The target is an SHS2 domain-containing protein from Streptomyces.

Target sequence: MTYAVADLGGGTTEVSVVADGVVQMTGYAGGGEASVGEFTPAQARELATALVRAADEAENLAPSEPVSVKAQDLRRGDVRDGDRSMTVDRVKVDEAISTAHVTWKSDAGRTWTQSYAMDTDIRLRRRGPQAAG

Starting minibinder sequence: LFFALQRVIIKLKKDPKFRLLALNFSNILYNMLGQYRREAAEGGGDGDELYEEVMREAYEVMLDTAKEDYPSHPEARRLLREAAAQ

The two are predicted to dock like this:
Amino acid sequence: MTYAVADLGGGTTEVSVVADGVVQMTGYAGGGEASVGEFTPAQARELATALVRAADEAENLAPSEPVSVKAQDLRRGDVRDGDRSMTVDRVKVDEAISTAHVTWKSDAGRTWTQSYAMDTDIRLRRRGPQAAG
Amino acid sequence: LFFALQRVIIKLKKDPKFRLLALNFSNILYNMLGQYRREAAEGGGDGDELYEEVMREAYEVMLDTAKEDYPSHPEARRLLREAAAQ
Repeated sequence: MTYAVADLGGGTTEVSVVADGVVQMTGYAGGGEASVGEFTPAQARELATALVRAADEAENLAPSEPVSVKAQDLRRGDVRDGDRSMTVDRVKVDEAISTAHVTWKSDAGRTWTQSYAMDTDIRLRRRGPQAAG
Repeated sequence: LFFALQRVIIKLKKDPKFRLLALNFSNILYNMLGQYRREAAEGGGDGDELYEEVMREAYEVMLDTAKEDYPSHPEARRLLREAAAQ
């Protein structure tokens, strides 16, 4: 079975099991050159961990001090400070029950709604852009 | 993993201090399931791998929610981890 991921340069990285105990990773550059790596399962797991860490660091390249806002004050683009990146897609405030219904969006693009008391403090990694755009 | 997570939600509903958490867990689980169905219909592809991916994402979001919203009440996190270990 082959897994493939597109890169920023129009290239592709392919990953497959090519033999017992051997995971192959092949990178196809836009210039046509390929690079090939072969890994044991343990090395492949180590690489996966490194990639996740690098992605987390890249998302935090311009961090300021984390800011805390009330759930009612969240806006589209706010990114929650947590183990997973979750971005606000929209907020609906229901004042009759003092509740903010926040729709979150994951890196995979999936959305779900969570409910908070309007005055719940939400810690953010970064604020989204303002509407005056 | 779906049914194990569903059982955690039912157990948490019985405790008044976790009612909002149980509601949010339910919203997470069923919104992700709906998202799975939409992605599967659009892709026409391998539903088993997509389903496992979506359910794992739901589990991780639920775990983070319990960690962030109820940091002094580890029971919800423990139940989630036990459910995922099955």

Nothing here was measured: every structure and every effect on binding is a model's prediction.

Does changing the binder's glutamate 57 to lysine enhance binding? In the starting design, the first incumbent, this helix 3 residue forms salt bridges with target Arg84 and Arg110 and a hydrogen bond with target Ser106.

Result: No, predicted binding falls sharply, and the replacement is dropped. The variant cannot be placed reliably on the target, probably because a positive side chain between two arginines is repelled.

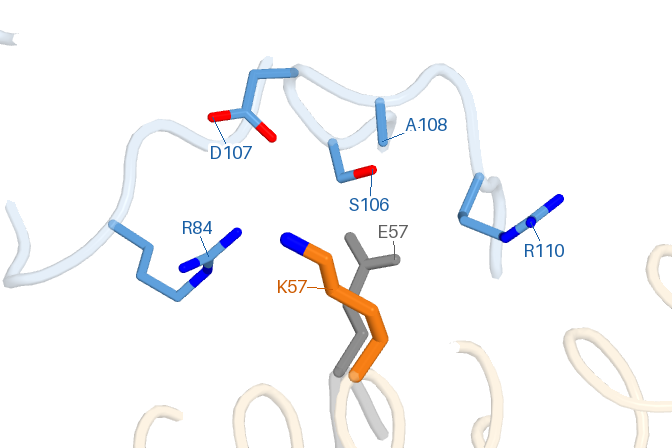
Binder glutamate 57 (gray) to lysine (orange), with target residues including Arg84, Ser106 and Arg110 in blue. Dashes in these pictures mark polar contacts in a single prediction; only those that persist from model to model count as bonds in the text.

Could leucine 20 to lysine and isoleucine 28 to aspartate cost the binder some grip? Both sit on helix 2, the leucine against target Ser115 and the isoleucine against target Trp112 and Gln114.

Result: Yes, the predicted grip loosens greatly, and the incumbent stays. No dependable bound arrangement emerges. Burying a charge against the tryptophan is plausibly costly, though either replacement could be responsible.

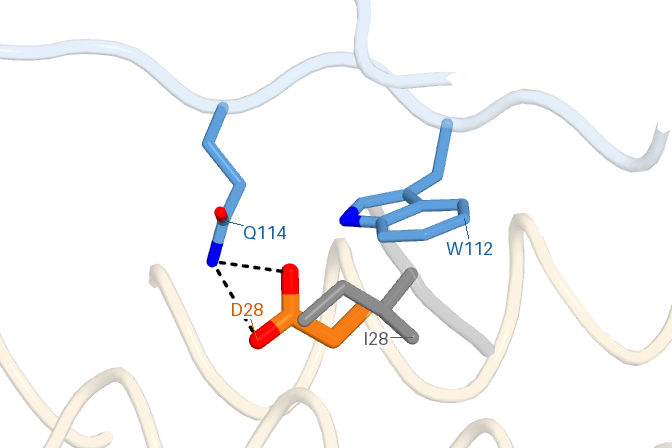
Binder isoleucine 28 to aspartate, with target Trp112 and Gln114.

Is glutamate 53 to asparagine, with threonine 65 to tryptophan, an upgrade? On binder helix 3, the glutamate pairs with target Arg110 and the threonine hydrogen-bonds to target Gln114.

Result: No, a predicted downgrade, and neither is kept. Binder Asn53 has no stable partner, while Trp65 lies against target Arg80, Met86, Trp104 and Gln114. Helix 3 gains further contacts, but helix 2 loses its hold on target Ser115, suggesting that the bulky ring shifts how the binder sits.

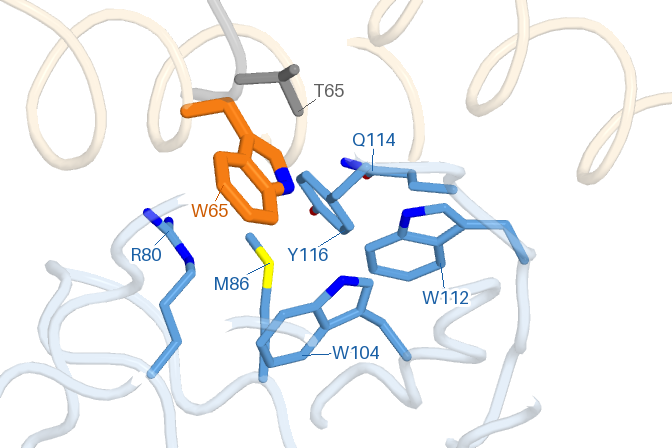
Binder threonine 65 to tryptophan, with target Arg80, Met86, Trp104 and Gln114.

Is the binder likely to gain or lose affinity with leucine 20 to phenylalanine and glutamate 39 to valine? On helix 2, the leucine touches target Ser115 and the glutamate forms a salt bridge with target Arg110.

Result: Likely neither; predicted affinity holds, and so does the incumbent. Binder Phe20 still meets target Ser115, Val39 loses the bridge, and binder Asn27 gains a hydrogen bond to the backbone of target Thr113. The bridge may be dispensable because other binder glutamates attend the same arginine.

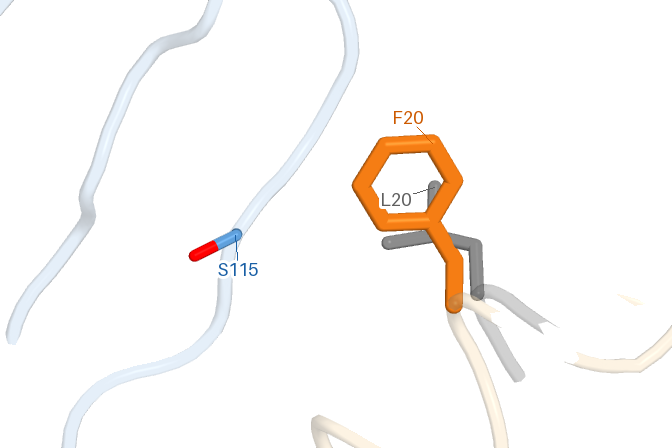
Binder leucine 20 to phenylalanine, with target Ser115.

Before I order it, does a variant with glutamate 39 to aspartate and glutamate 57 to alanine bind better or worse than the incumbent? Both binder glutamates pair with target Arg110, and the second also reaches target Arg84 and Ser106.

Result: Worse; predicted binding drops, and both are discarded. Binder Asp39 makes no lasting contact and Ala57 only grazes target Arg110, which also parts from binder Met32 and Val54. New salt bridges form elsewhere, but alanine may leave too little side chain to hold that arginine in place.

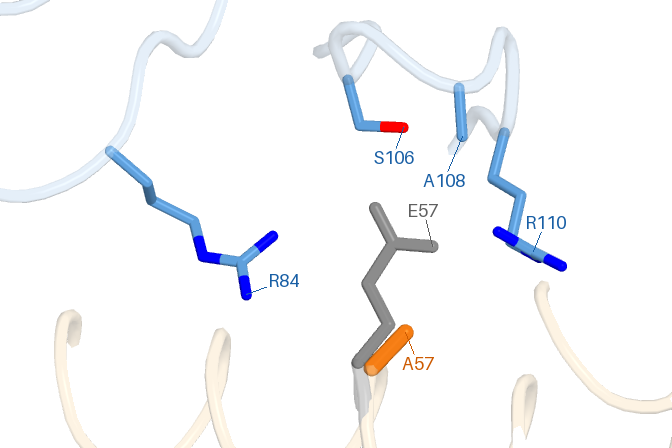
Binder glutamate 57 to alanine, with target Arg84, Ser106 and Arg110.

Valine 54 to lysine plus glutamate 68 to phenylalanine: good idea or bad for binding? These binder helix 3 residues rest against target Arg110 and Arg80, respectively.

Result: Bad idea; modelled binding drops, and the incumbent remains. Binder Lys54 brings a positive charge close to target Arg110, while binder Phe68 lies on target Gly82 and Asp83. Despite new polar contacts elsewhere, binder Glu53 loses its salt bridge and Glu57 its bond to target Ser106. Repulsion is a plausible cause, though the phenylalanine may contribute.

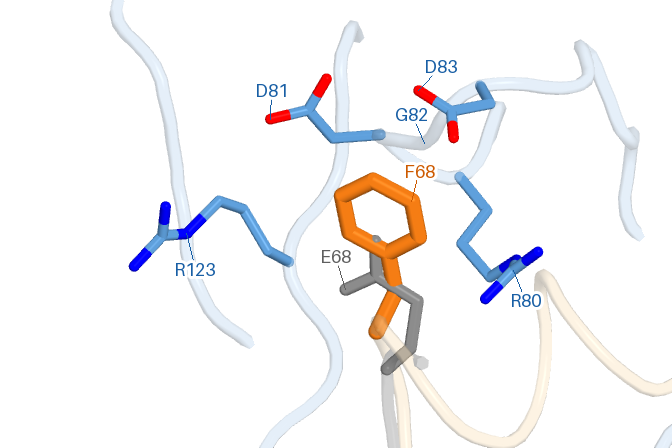
Binder glutamate 68 to phenylalanine, with target Arg80, Gly82 and Asp83.

Does glutamate 68 to aspartate enhance binding? This shortens the binder side chain that leans on target Arg80.

Result: No, predicted binding is essentially unaltered, and the replacement is not adopted. Binder Asp68 keeps that contact, and binder Asn27 bonds to the backbone of target Thr113. The acid's length seems to matter little here.

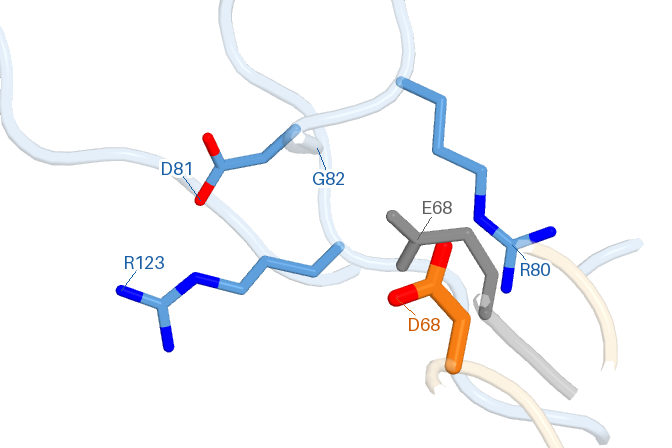
Binder glutamate 68 to aspartate, with target Arg80, Asp81 and Gly82.

Could valine 61 to isoleucine and aspartate 64 to asparagine weaken the binder's grip? On helix 3, the valine contacts target Met86 and Trp112, and the aspartate sits against the like-charged target Asp83.

Result: No, the predicted grip tightens, and this variant becomes the incumbent. Binder Ile61 rests on target Trp112, binder Asn64 meets target Arg84, and binder Asn31 gains a hydrogen bond to the backbone of target Thr113. A better hydrophobic fit or a better-placed residue 64 could explain the gain; their shares cannot be separated.

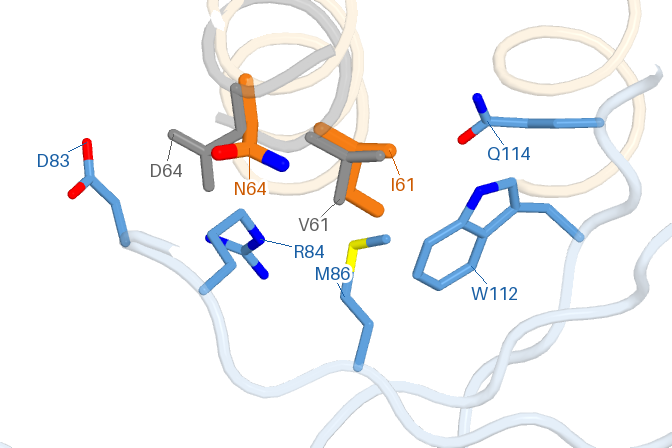
Binder valine 61 to isoleucine and aspartate 64 to asparagine, with target Asp83, Arg84, Met86 and Trp112.

Is glutamine 35 to asparagine an upgrade? The glutamine, on binder helix 2, lies against target Arg110.

Result: Yes, a predicted upgrade, and it is carried forward. Binder Asn35 keeps that contact and adds a hydrogen bond to the backbone of target Thr111, while binder Glu53 settles against target Arg110. The shorter side chain probably puts its amide at a suitable distance from the target strand.

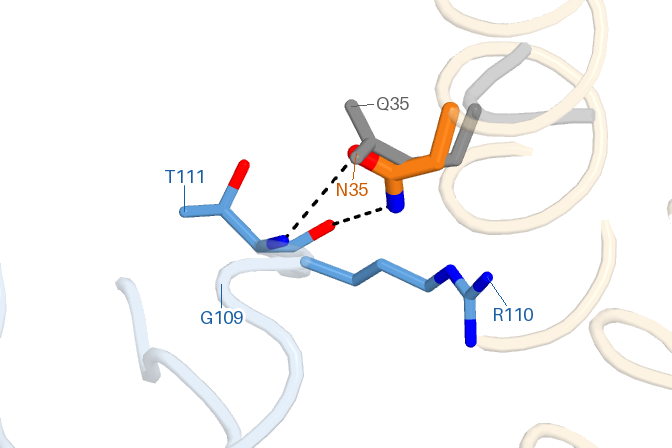
Binder glutamine 35 to asparagine, with target Gly109, Arg110 and Thr111.

Is affinity likely to rise or fall with asparagine 64 to glutamate and glutamate 68 to leucine? In the incumbent's helix 3, the asparagine touches target Arg84 and the glutamate lies near the negative target Asp83.

Result: It is predicted to rise, and both replacements join the incumbent. Binder Glu64 lies along the target's Gly82, Asp83 and Arg84, hydrogen-bonding to the backbone of the latter two, and binder Leu68 leans on target Arg80. Those bonds may outweigh the glutamate's closeness to the charge of target Asp83, and removing the acid at binder position 68 may also help.

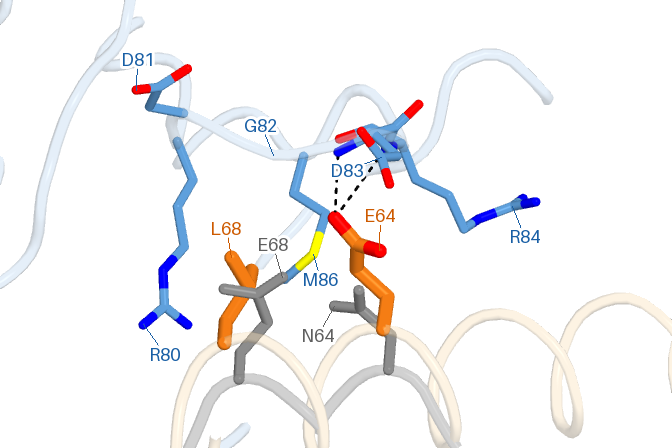
Binder asparagine 64 to glutamate and glutamate 68 to leucine, with target Arg80, Gly82, Asp83 and Arg84.

If I order asparagine 35 to aspartate with glutamate 53 to tryptophan, should I expect better or worse binding? Both binder residues contact target Arg110, and the asparagine also bonds to the backbone of target Thr111.

Result: Much worse; predicted binding drops steeply, and neither is kept. Both new residues merely brush the target, and binder Asn31 loses its backbone bond too. Aspartate lacks the amide's hydrogen-bond donor, which may matter here, although the bulky tryptophan could share the blame.

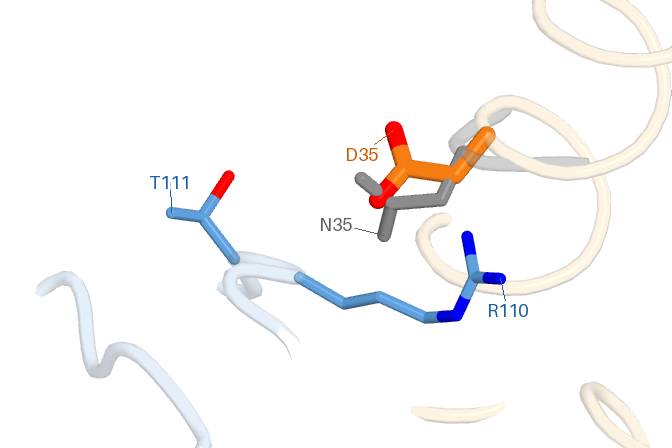
Binder asparagine 35 to aspartate, with target Arg110 and Thr111.

Glutamate 53 to proline: good idea or bad? This binder helix 3 residue forms a salt bridge with target Arg110.

Result: Neither, really. Computed binding holds steady, and the incumbent stands. Binder Pro53 has no persistent target contact, so the bridge appears expendable. Proline often strains helices, but no binding penalty shows here.

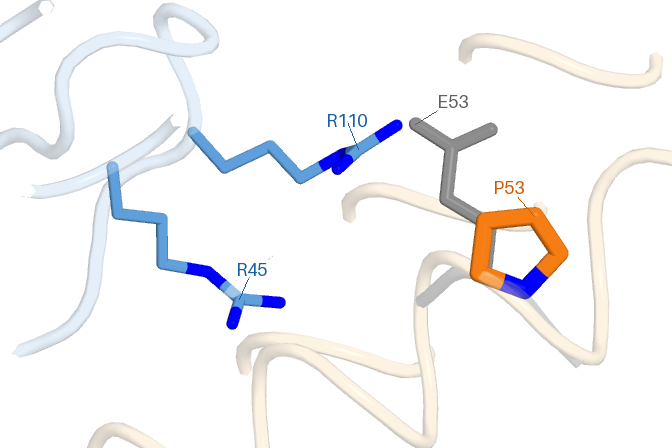
Binder glutamate 53 to proline, with target Arg45 and Arg110.

Does asparagine 27 to threonine enhance binding? This binder helix 2 residue makes only glancing contact with target Thr113 and Ser115.

Result: No, it greatly reduces predicted binding and is rejected. The model finds no trustworthy placement for the variant, which the incumbent's light contacts do not explain. Perhaps threonine's branching suits the helix poorly or crowds the target strand.

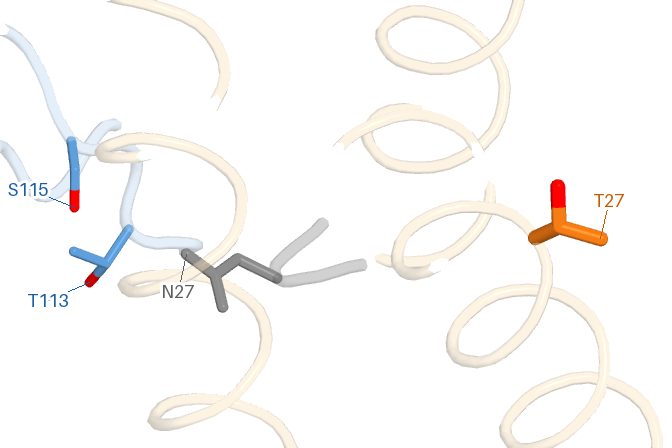
Binder asparagine 27 to threonine, overlaid on the incumbent's pose, with target Thr113 and Ser115.

Could methionine 32 to isoleucine and leucine 68 to asparagine cost the binder grip? The helix 2 methionine touches target Arg110, and the helix 3 leucine touches target Arg80.

Result: Yes, the modelled grip loosens severely, and the incumbent stays. Both contacts survive, and binder Ile32 also reaches target Trp112, so the contacts do not account for the loss. Branching at binder position 32 or polarity at 68 might be unfavorable.

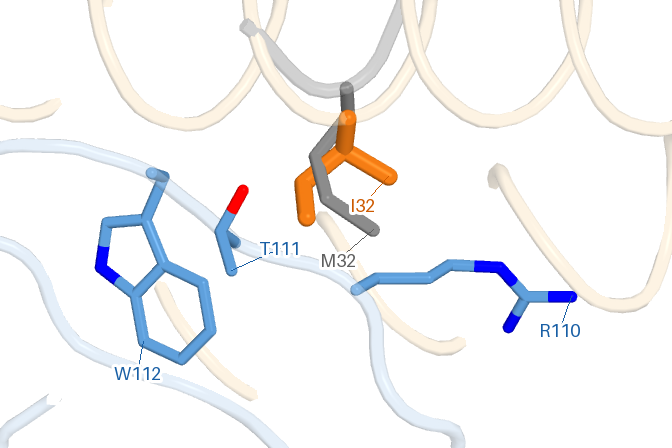
Binder methionine 32 to isoleucine, with target Arg110, Thr111 and Trp112.

Is glutamate 39 to alanine an upgrade? This binder helix 2 residue pairs with target Arg110.

Result: No, more of a predicted sidegrade, and it is not retained. Binder Ala39 loses the bridge, while binder Glu53 moves against the arginine. As with valine here, the charge seems unnecessary.

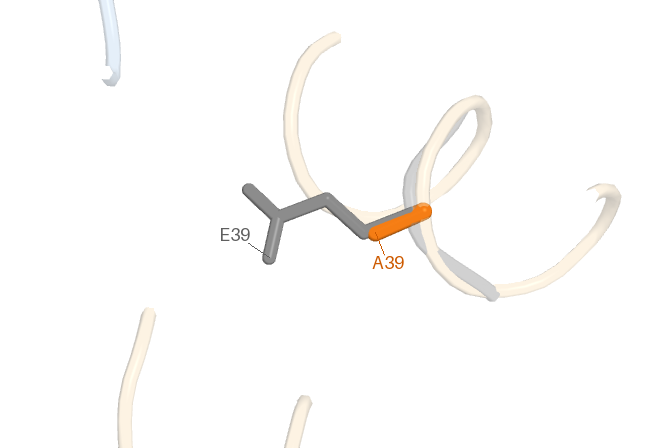
Binder glutamate 39 to alanine, with the incumbent overlaid on the new pose and no target residue near enough to draw.

Is asparagine 31 to aspartate likely to gain or lose affinity? On binder helix 2, the asparagine rests on target Trp112 and bonds to the backbone of target Thr113.

Result: Likely neither; affinity is expected to hold, and the asparagine stays. Binder Asp31 preserves both interactions, perhaps because this position accepts a hydrogen bond, which either side chain can do.

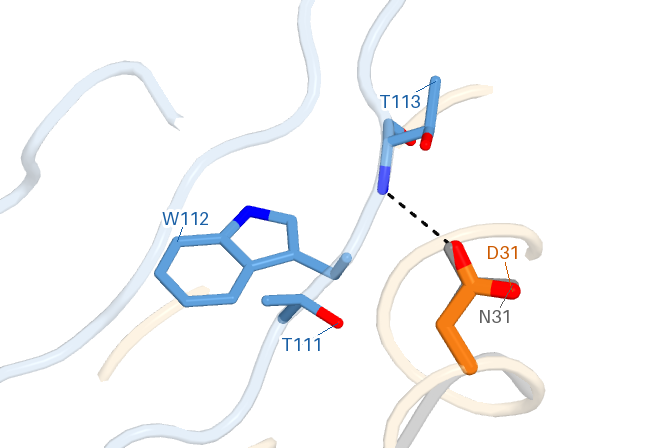
Binder asparagine 31 to aspartate, with target Thr111, Trp112 and Thr113.

Would ordering glutamate 53 to aspartate with glutamate 57 to tryptophan get me better or worse binding? Both binder glutamates bridge to target Arg110, and the second also engages target Arg84 and Ser106.

Result: Neither; predicted binding is about the same, and the incumbent remains. Binder Asp53 keeps its bridge, while Trp57 spreads over target Ser106, Arg110 and Trp112. Broad aromatic packing may compensate for the lost salt bridges.

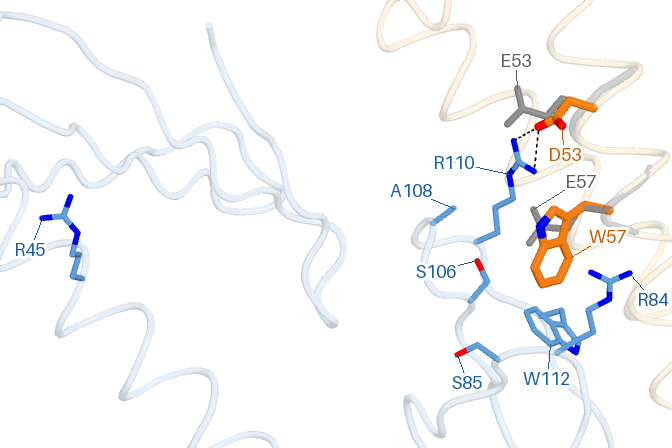
Binder glutamate 57 to tryptophan and glutamate 53 to aspartate, with target Arg84, Ser106, Arg110 and Trp112.

Which design comes out best? It carries glutamine 35 to asparagine, valine 61 to isoleucine, aspartate 64 to glutamate and glutamate 68 to leucine, and is predicted to bind far better than the start.

Final sequence: LFFALQRVIIKLKKDPKFRLLALNFSNILYNMLGNYRREAAEGGGDGDELYEEVMREAYEIMLETAKLDYPSHPEARRLLREAAAQ

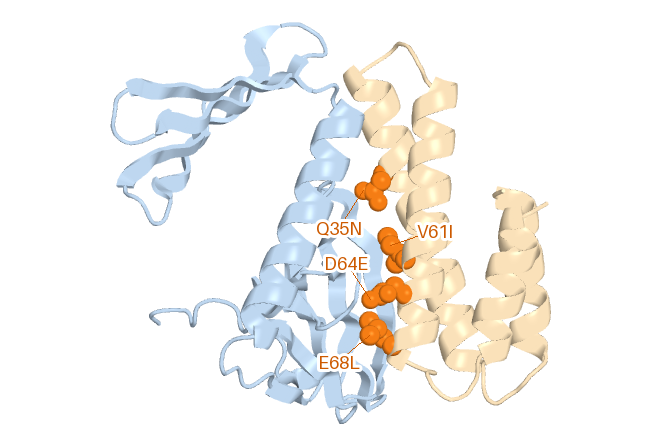
The final complex, with the target pale blue, the binder pale orange and side chains that differ from the start as orange spheres.

What does this target want from a binder? On helix 2, the predictions favor short polar side chains that bond to the target strand's backbone: asparagine at 35 for target Thr111, and asparagine or aspartate at 31 for target Thr113. They also favor keeping binder Asn27, and probably Met32, with hydrophobic Ile28 and helix 3's Ile61 covering target Trp112.

Elsewhere on helix 3, they favor glutamate at 64, reaching the backbone of the target loop, together with leucine at 68 against target Arg80. Binder position 57 appears to need a substantial side chain that engages target Arg110, through glutamate's charge or tryptophan's surface, whereas the salt bridges from 39 and 53 can each be spared.

The predictions argue most clearly against lysine at binder position 57 and threonine at 27. Lysine at 20 or 54, aspartate at 28 or 35, alanine at 57 and tryptophan at 65 also look risky, though each was seen only alongside another replacement.